A binder at this site faces a mixed chemical surface. Charged side chains that prefer water lie beside nonpolar ones that prefer burial, and the loops between helices and strands expose backbone groups that need partners if they are covered. The target is a bacterial protein of the glyoxalase/bleomycin resistance/dioxygenase family, and the binder is a nanobody.

Target sequence: MLHIAYVNVFVRDLDRATVFYRDALGLQPQYASPEHGYASFAAGGVRLGIAVPGPEQSELVGRHTGVGLEVADLEAAYERLSGLGAHFAMPPTRQPWGGFMAMVADPDGNVFYLEQVAVERS

Starting nanobody: DVQLVESGGGLVQAGGSLRLSCAASGFSIDKYAVYWGRQAPGKGREWVSGINPAYDKAAYASSVKGRFTISRDNAKNTLYLQMNNLKPEDTALYYCAKVRSDSSDVADSWDYDYWGQGTQVTVSS

Predicted structure:
């Protein structure tokens, strides 16, 4: 049976991008290979990789990833990420189907959805 | 161990200036997101200004923009906040903070970051 093992996002500078995924998104670092332009982070049972593409594939940087990240309090996440310097392509917005979502960009313009979900905090 | 030690607070008249320092140890200040926050008596914490290496620029809360300047000295591993044209509403405990990155629970809360003990700034009218 197939399952998603990882998602890769293309970035211009591995060190700068690492600060975003580690500090802004709070993802736990798992692996780094600077000599190959690659690092990865734990993202809820899926690896999120960041990779510097070869020169002929630079157009892969700065795309909407289609990846959704869940948060318990989207307004608080918006305030924190904005304070950490992140650009929002869409601020926290209630969608027609009822979802409460935002779109945040990494330093290279790769865009993620942030969606508020109810989280039990025992 | 991560430590953050603030200094430079004091009593100053409105319109005056102060420079706050935050000596960091246990991490390199140029490799992590760091910021200044403040808490006035009986109020919640307010983010004031931050430097994030991911974006290579400083950011400011609207209430302080144009009056406060954040900077760092990587060789001294020290963060600074230059506060000019101080107003009575700037009276608060000022603290520096390092973003905590060892749990996904920190993405939507300032509460889990590493904080210093703070330095008091009091602005008299």
């Amino acid at each position: 049976m197939l399952h998603i093992a990882y998602v890769n996002v293309f970035v211009r500078d591995l060190d700068r991008a690492t600060v975003f995924y580690r500090d802004a998104l709070g993802l736990q670092p798992q692996y780094a290979s600077p000599e190959h332009g690659y690092a990865s982070f734990a993202a809820g049972g899926v690896r999120l990789g960041i990779a510097v593409p070869g020169p002929e594939q630079s157009e892969l940087v700065g795309r909407h990833t289609g990846v959704g990240l869940e948060v318990a309090d989207l307004e608080a996440a918006y305030e924190r990420l904005s304070g950490l310097g992140a650009h929002f392509a869409m601020p926290p917005t209630r969608q027609p189907w009822g979802g409460f979502m935002a779109m945040v960009a990494d330093p290279d313009g790769n865009v993620f959805y942030l969606e508020q979900v109810a989280v039990e905090r025992s | 161990d991560v430590q953050l030690v603030e200094s430079g607070g004091g009593l100053v008249q409105a319109g005056g200036s102060l420079r706050l320092s935050c000596a960091a140890s246990g991490f390199s200040i140029d490799k992590y997101a760091v910021y200044w926050g403040r808490q006035a008596p009986g109020k919640g914490r307010e983010w004031v200004s931050g430097i994030n290496p991911a974006y290579d620029k400083a950011a400011y809360a609207s209430s302080v923009k144009g009056r406060f300047t954040i900077s760092r000295d990587n060789a001294k591993n020290t963060l600074y906040l230059q506060m000019n044209n101080l107003k009575p509403e700037d009276t608060a405990l000022y603290y520096c903070a390092k973003v905590r990155s060892d749990s996904s629970d920190v993405a939507d809360s300032w509460d889990y970051d590493y904080w210093g003990q703070g330095t008091q700034v009091t602005v008299s009218s």

All structures and outcomes here come from computed models of the complex and its interface, not from measurements. Residues are numbered sequentially along each chain, not by an antibody scheme. Substitutions are always in the binder, and each mutant is built on and compared with the current lead. At first that is the starting nanobody, which has no reliably predicted position on the target.

Q: Y32 in CDR1 has no established contacts. What does Y32H do?

A: It is predicted to be harmless but no gain, and the lead stays. With the smaller, more polar ring, placement remains uncertain.

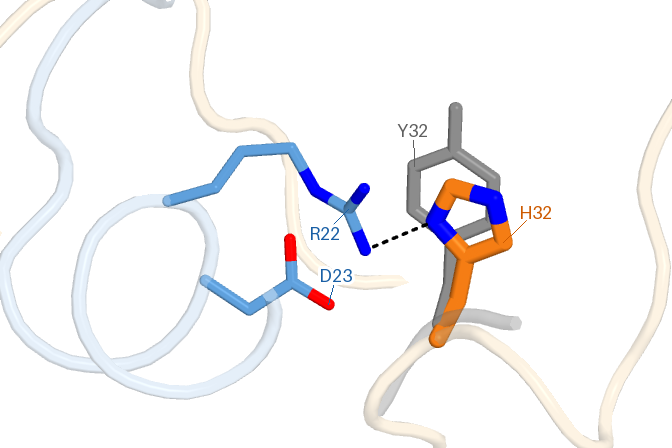
Y32H is shown near target R22 and D23, with the old side chain gray, the new one orange and target residues blue. Only one of the repeated predictions is pictured each time, with dashes for its possible hydrogen bonds; some don't hold up in repeat predictions, and the text doesn't count them.

Q: W110 in CDR3 also lacks a known partner. How does W110F fare?

A: It is predicted to be harmful and is dropped. Phenylalanine offers less ring surface, but without a dependable pose no contact explains the result.

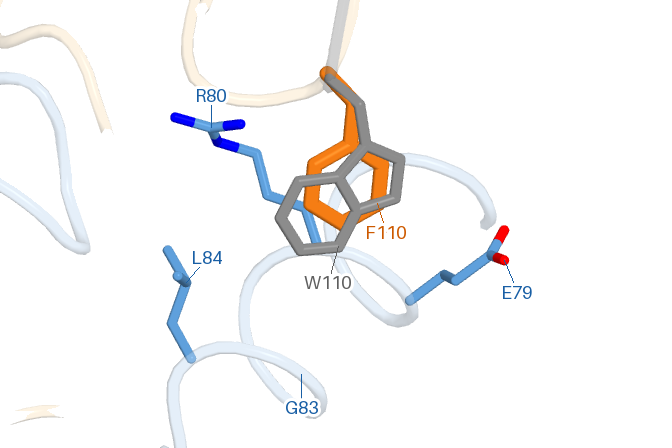
W110F is shown with target E79, R80, G83 and L84.

Q: What about S104T, at a CDR3 serine whose contacts are undefined?

A: The added methyl group is predicted to be harmless, with little effect either way. The pose stays unresolved and the lead keeps serine.

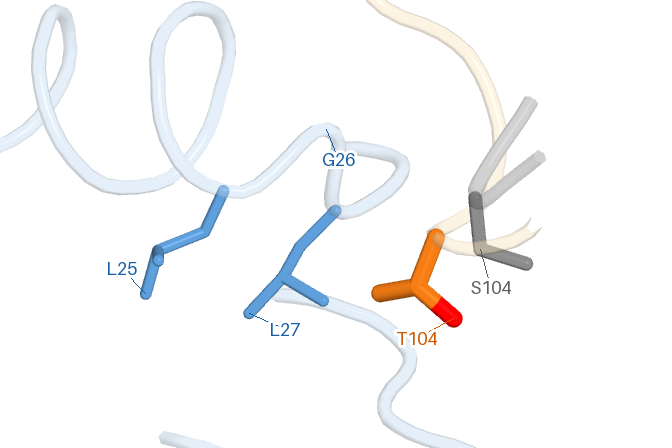
S104T appears beside target L25, G26 and L27.

Q: P53 in CDR2 has no assignable contacts. What follows from P53Y?

A: The mutant comes out about level, so the substitution is predicted to be harmless but is not adopted. The tyrosine only grazes target R16, probably too lightly to matter.

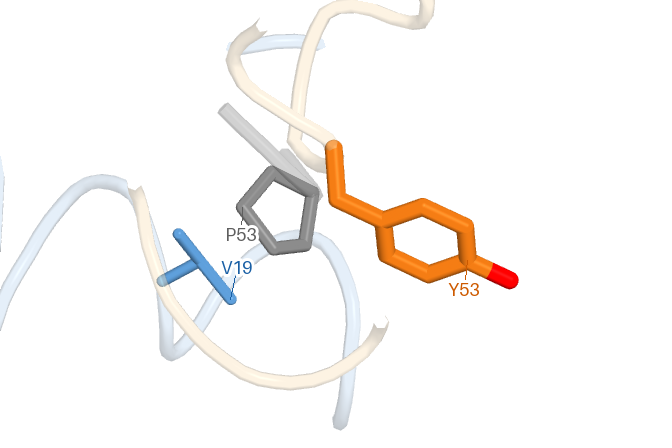
P53Y is drawn with target V19.

Q: V99 in CDR3 has no defined partner. How does V99Y compare?

A: This one is predicted to be harmful, and valine stays. The large ring may crowd the base of the loop, though the model is too uncertain to show a cause.

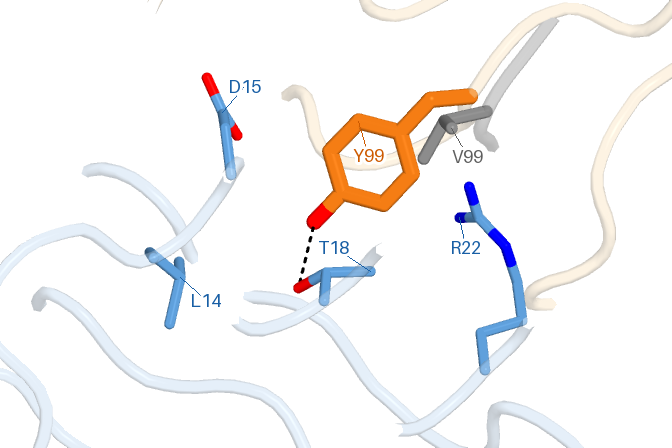
V99Y is shown on superimposed designs near target L14, D15, T18 and R22.

Q: What happens with S103P, at another CDR3 serine without established contacts?

A: Proline is predicted to be harmful and is rejected. No trustworthy pose emerges to explain why, although proline generally restricts a loop and removes a backbone hydrogen-bond donor.

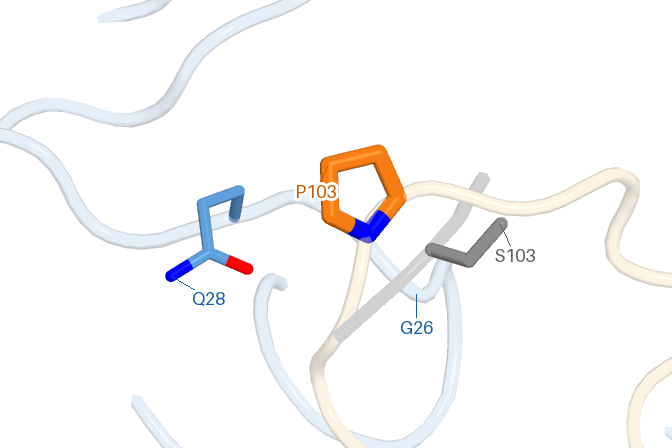
S103P appears with target G26 and Q28.

Q: D105 in CDR3 has no known contacts. What does the charge reversal D105K do?

A: It is predicted to be very helpful, and the mutant becomes the current lead. The nanobody now has a defined pose, yet K105 only brushes target L25, G26 and L27. Such light contact does not explain the gain; removing the aspartate or reshaping the loop may matter more.

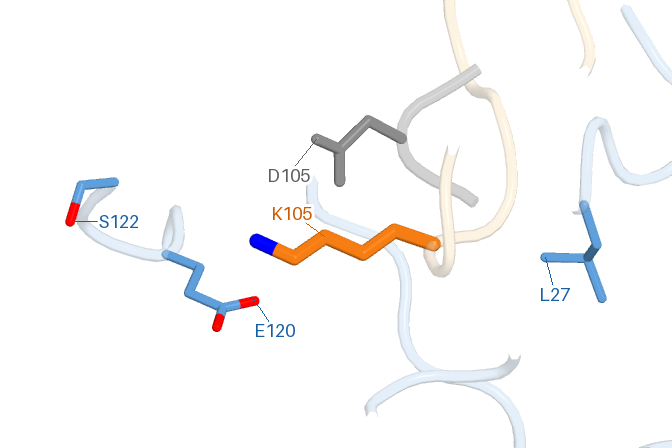
D105K is shown on superimposed designs with target L27, E120 and S122.

Q: In this lead, Y55 in CDR2 rests against target G85, A86 and P107, and S101 in CDR3 against R22 and G26. What does Y55W/S101Q do?

A: The pair is predicted to be very harmful and is discarded. The binder can no longer be placed reliably. Both side chains grow and could overfill close contacts, but neither can be blamed alone.

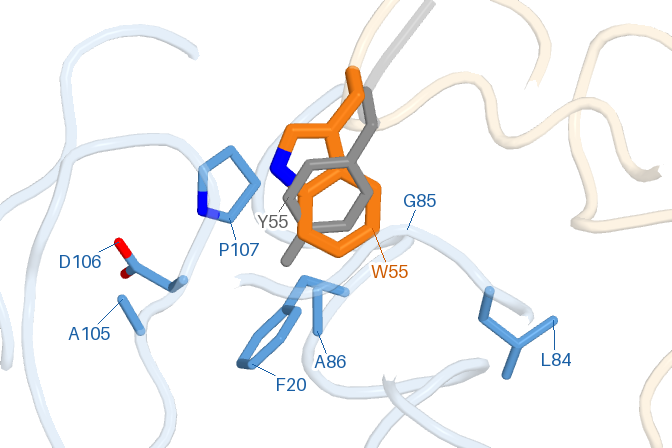
Y55W is drawn among target residues including L84, G85, A86 and P107.

Q: Y32 lies against target R22 and D23, while the backbone of S109 in CDR3 hydrogen-bonds to target R80. How does Y32W/S109Y fare?

A: It is predicted to be very harmful, so the lead stands. The defined pose disappears, perhaps because one or both of the larger rings lack room.

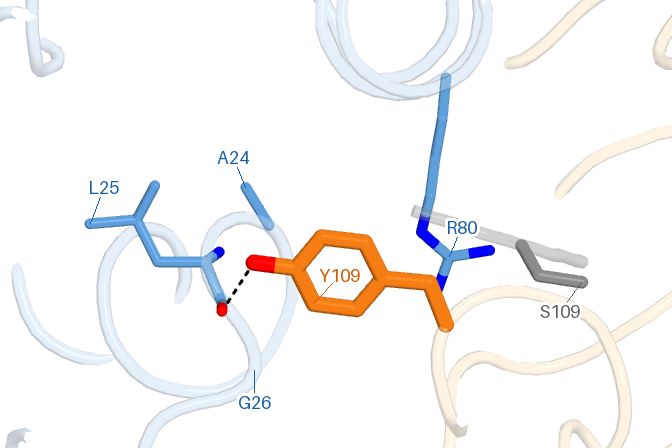
S109Y is shown with target A24, L25, G26 and R80.

Q: Y32 touches target R22 and D23, whereas Y112 in CDR3 makes no consistent target contact. What about Y32H/Y112N?

A: Together they are predicted to be helpful, and both join D105K in the current lead. H32 stays against target R22, N112 has no steady partner, and binder S101 gains a hydrogen bond to the R22 backbone. A small loop adjustment is plausible. Y32H alone was neutral before D105K, but that different background cannot settle which substitution helps here.

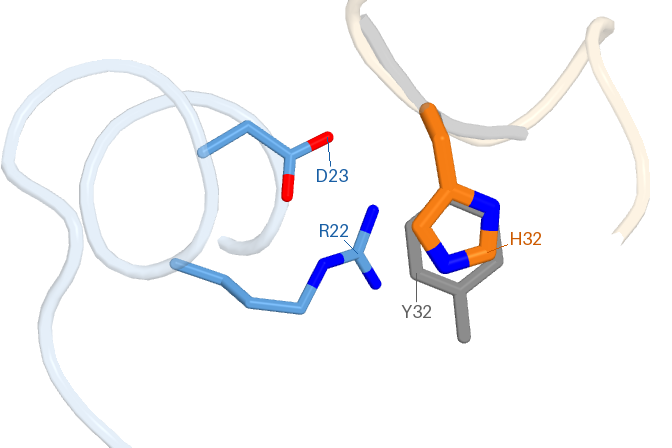
Y32H appears next to target R22 and D23.

Q: K31 in CDR1 hydrogen-bonds through its backbone to target R22, and R100 in CDR3 skims target R22, G26 and R80. What does K31N/R100S do?

A: The combination is predicted to be very harmful and is not kept. N31 retains the backbone bond, while S100 has no stable contact. Along CDR3, S101 loses its bond to target R22, S103 its backbone pairing with target Q28, and S104 its contact with target A42. R100 may support the loop's shape, but two positive charges vanish together and their effects cannot be separated.

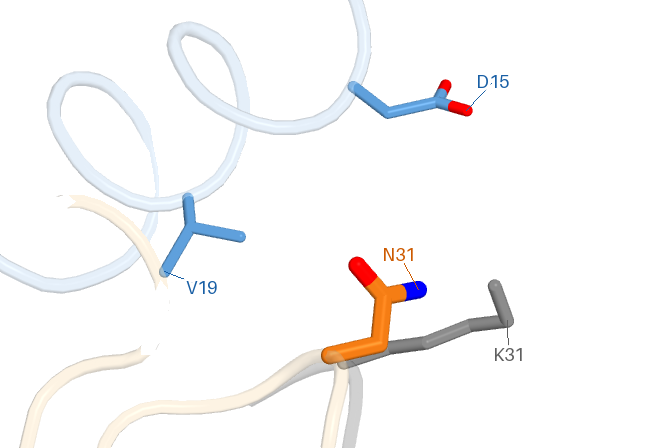
K31N is drawn with target D15 and V19.

Q: W110 now sits against target R80 and L84. How does W110Y compare?

A: Tyrosine is predicted to be harmful, and tryptophan remains. Y110 still meets target R80 and adds a hydrogen bond to the E79 backbone, but the L84 contact goes, as does binder S101's bond to target R22. Since phenylalanine also fares worse, the broad indole surface probably matters.

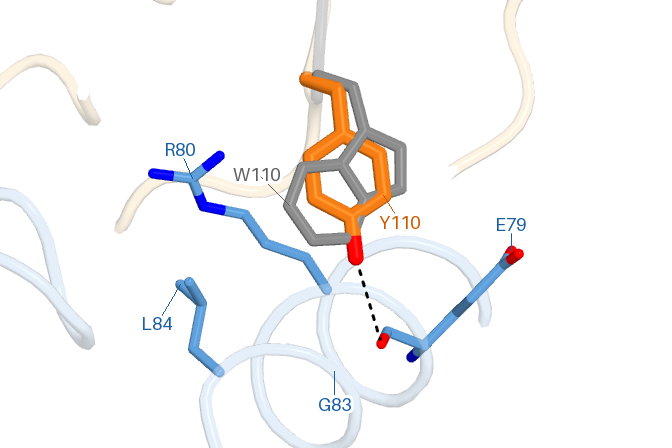
W110Y is shown beside target E79, R80, G83 and L84.

Q: S109 bonds through its backbone to target R80. What does S109Y do by itself?

A: It is predicted to be very harmful and is set aside. No dependable pose remains, suggesting that the loop cannot accommodate a ring here. This could account for the earlier Y32W/S109Y result, though it does not clear Y32W.

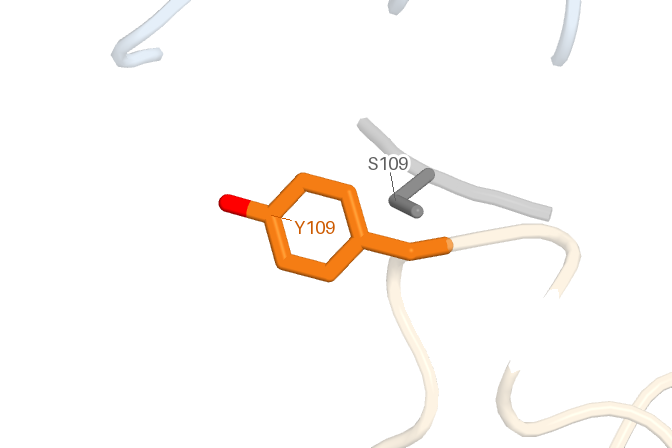
S109Y is shown with no target residue near enough to draw.

Q: The K31 backbone bonds to target R22, and H32 leans on the same arginine. What follows from K31D/H32S?

A: The mutant is predicted to be harmful, leaving the lead unchanged. D31 preserves the backbone bond, but S32 makes only glancing contact with target R22 and D23. Lost ring packing is a plausible cause, although the charge reversal may contribute.

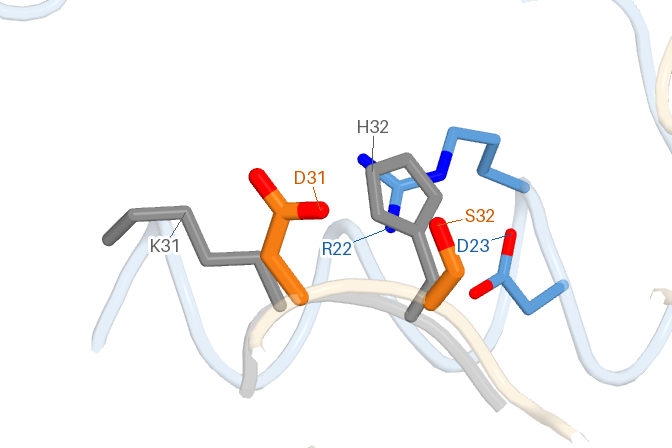
K31D/H32S is drawn with target R22 and D23.

Q: V99 now nestles against target D23 and L84. What does V99P do?

A: Proline is predicted to be helpful here and enters the current lead. It touches the same two residues, while the hydrogen bonds from binder S101 to target R22 and from binder S109 to target R80 disappear. The contacts do not explain the gain. A compact ring may steady the base of CDR3, where the bulkier tyrosine fares poorly.

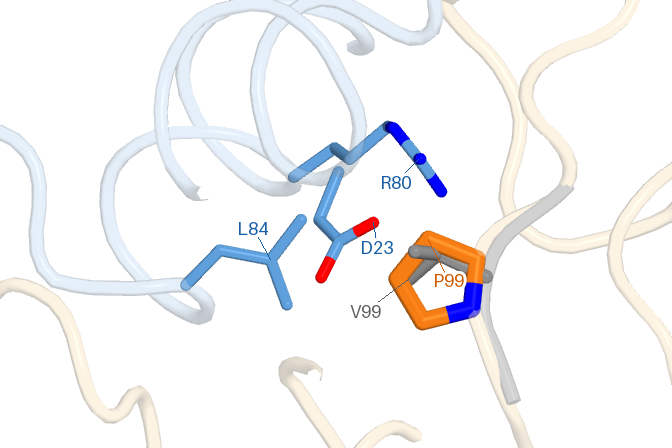
V99P appears with target D23, R80 and L84.

Q: N52 in CDR2 touches target L84 and hydrogen-bonds to its backbone. How does N52R fare?

A: It is predicted to be very harmful, so asparagine stays. The binder's placement becomes uncertain. Arginine can also donate hydrogen bonds, but is probably too long for this close approach.

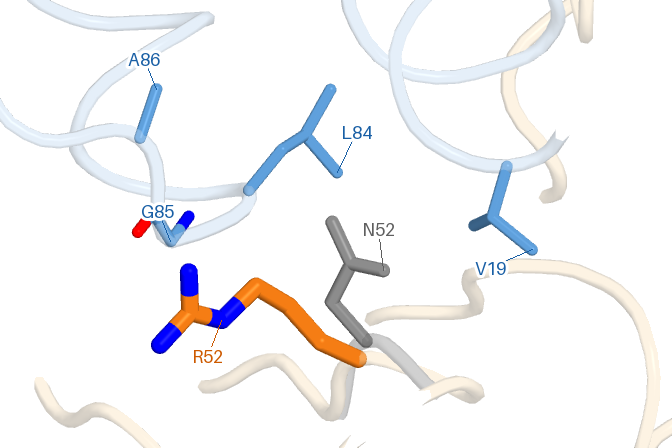
N52R is shown on superimposed designs near target V19, L84, G85 and A86.

Q: D108 in CDR3 hydrogen-bonds to the backbone of target A72 and D73 and contacts A77. What about D108R?

A: This reversal is predicted to be very harmful and is rejected. R108 merely grazes target R80, and binder V106 loses contact with target L25. New contacts from binder A54 to target P107 and from binder Y55 to the target A105 backbone do not compensate. Aspartate probably accepts bonds from backbone NH groups, which arginine's side chain cannot do.

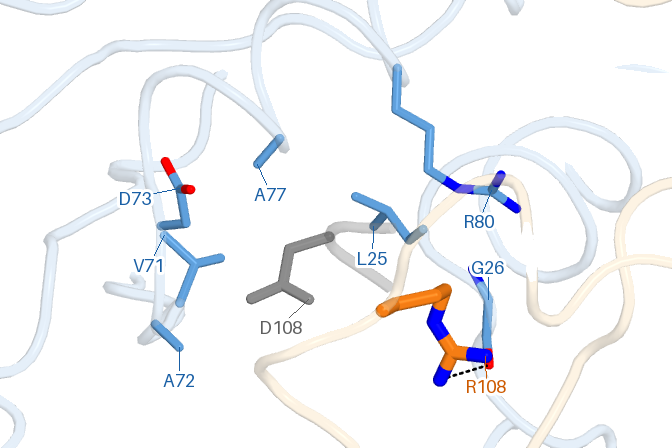
D108R is drawn among target residues including A72, D73, A77 and R80.

The best design overall carries Y32H/V99P/D105K/Y112N. It is predicted to be far better than the start, with a confidently modelled interface.

Final sequence: DVQLVESGGGLVQAGGSLRLSCAASGFSIDKHAVYWGRQAPGKGREWVSGINPAYDKAAYASSVKGRFTISRDNAKNTLYLQMNNLKPEDTALYYCAKPRSDSSKVADSWDNDYWGQGTQVTVSS

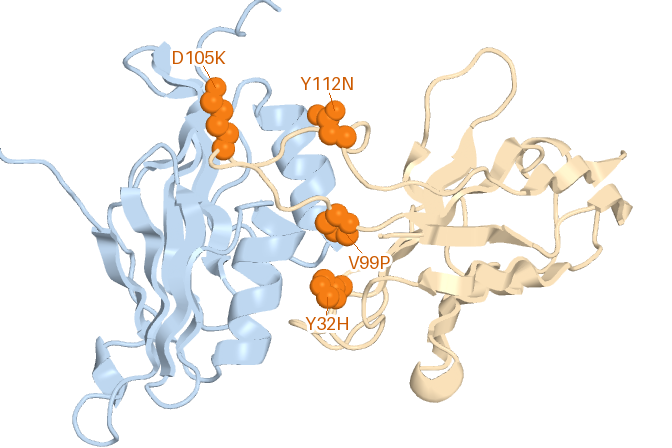
The whole final complex shows the target in pale blue and the binder in pale orange, with side chains that differ from the start as orange spheres.

For this target, the predictions favor a CDR3 that follows the exposed backbone. Binder S103, S104 and A107 pair backbone to backbone with target Q28, G44 and L25, respectively, while nonpolar V106 covers target L25, L69 and V71. A short hydrogen-bond acceptor, aspartate, suits binder position 108. Tryptophan at 110 spans target R80 and L84, and binder D113 forms a salt bridge with R80, though that bridge is not tested by substitution.

Elsewhere on the binder, the models favor a modest ring at 32 against target R22 and D23, compact proline at 99 against D23 and L84, and short, polar asparagine at 52 beside the L84 backbone. Binder Y55 covers target G85, A86 and P107. Lysine is strongly preferred to aspartate at binder position 105, despite its light contact.

The predictions argue against arginine at binder positions 52 and 108, tyrosine at 109 and smaller rings at 110, and, in the starting background, tyrosine at 99 and proline at 103. They also disfavor enlarging 55 and 101 together or stripping the positive charges from 31 and 100 together. Across these mutants, close fit and loop shape appear to count for more than added bulk or one extra hydrogen bond.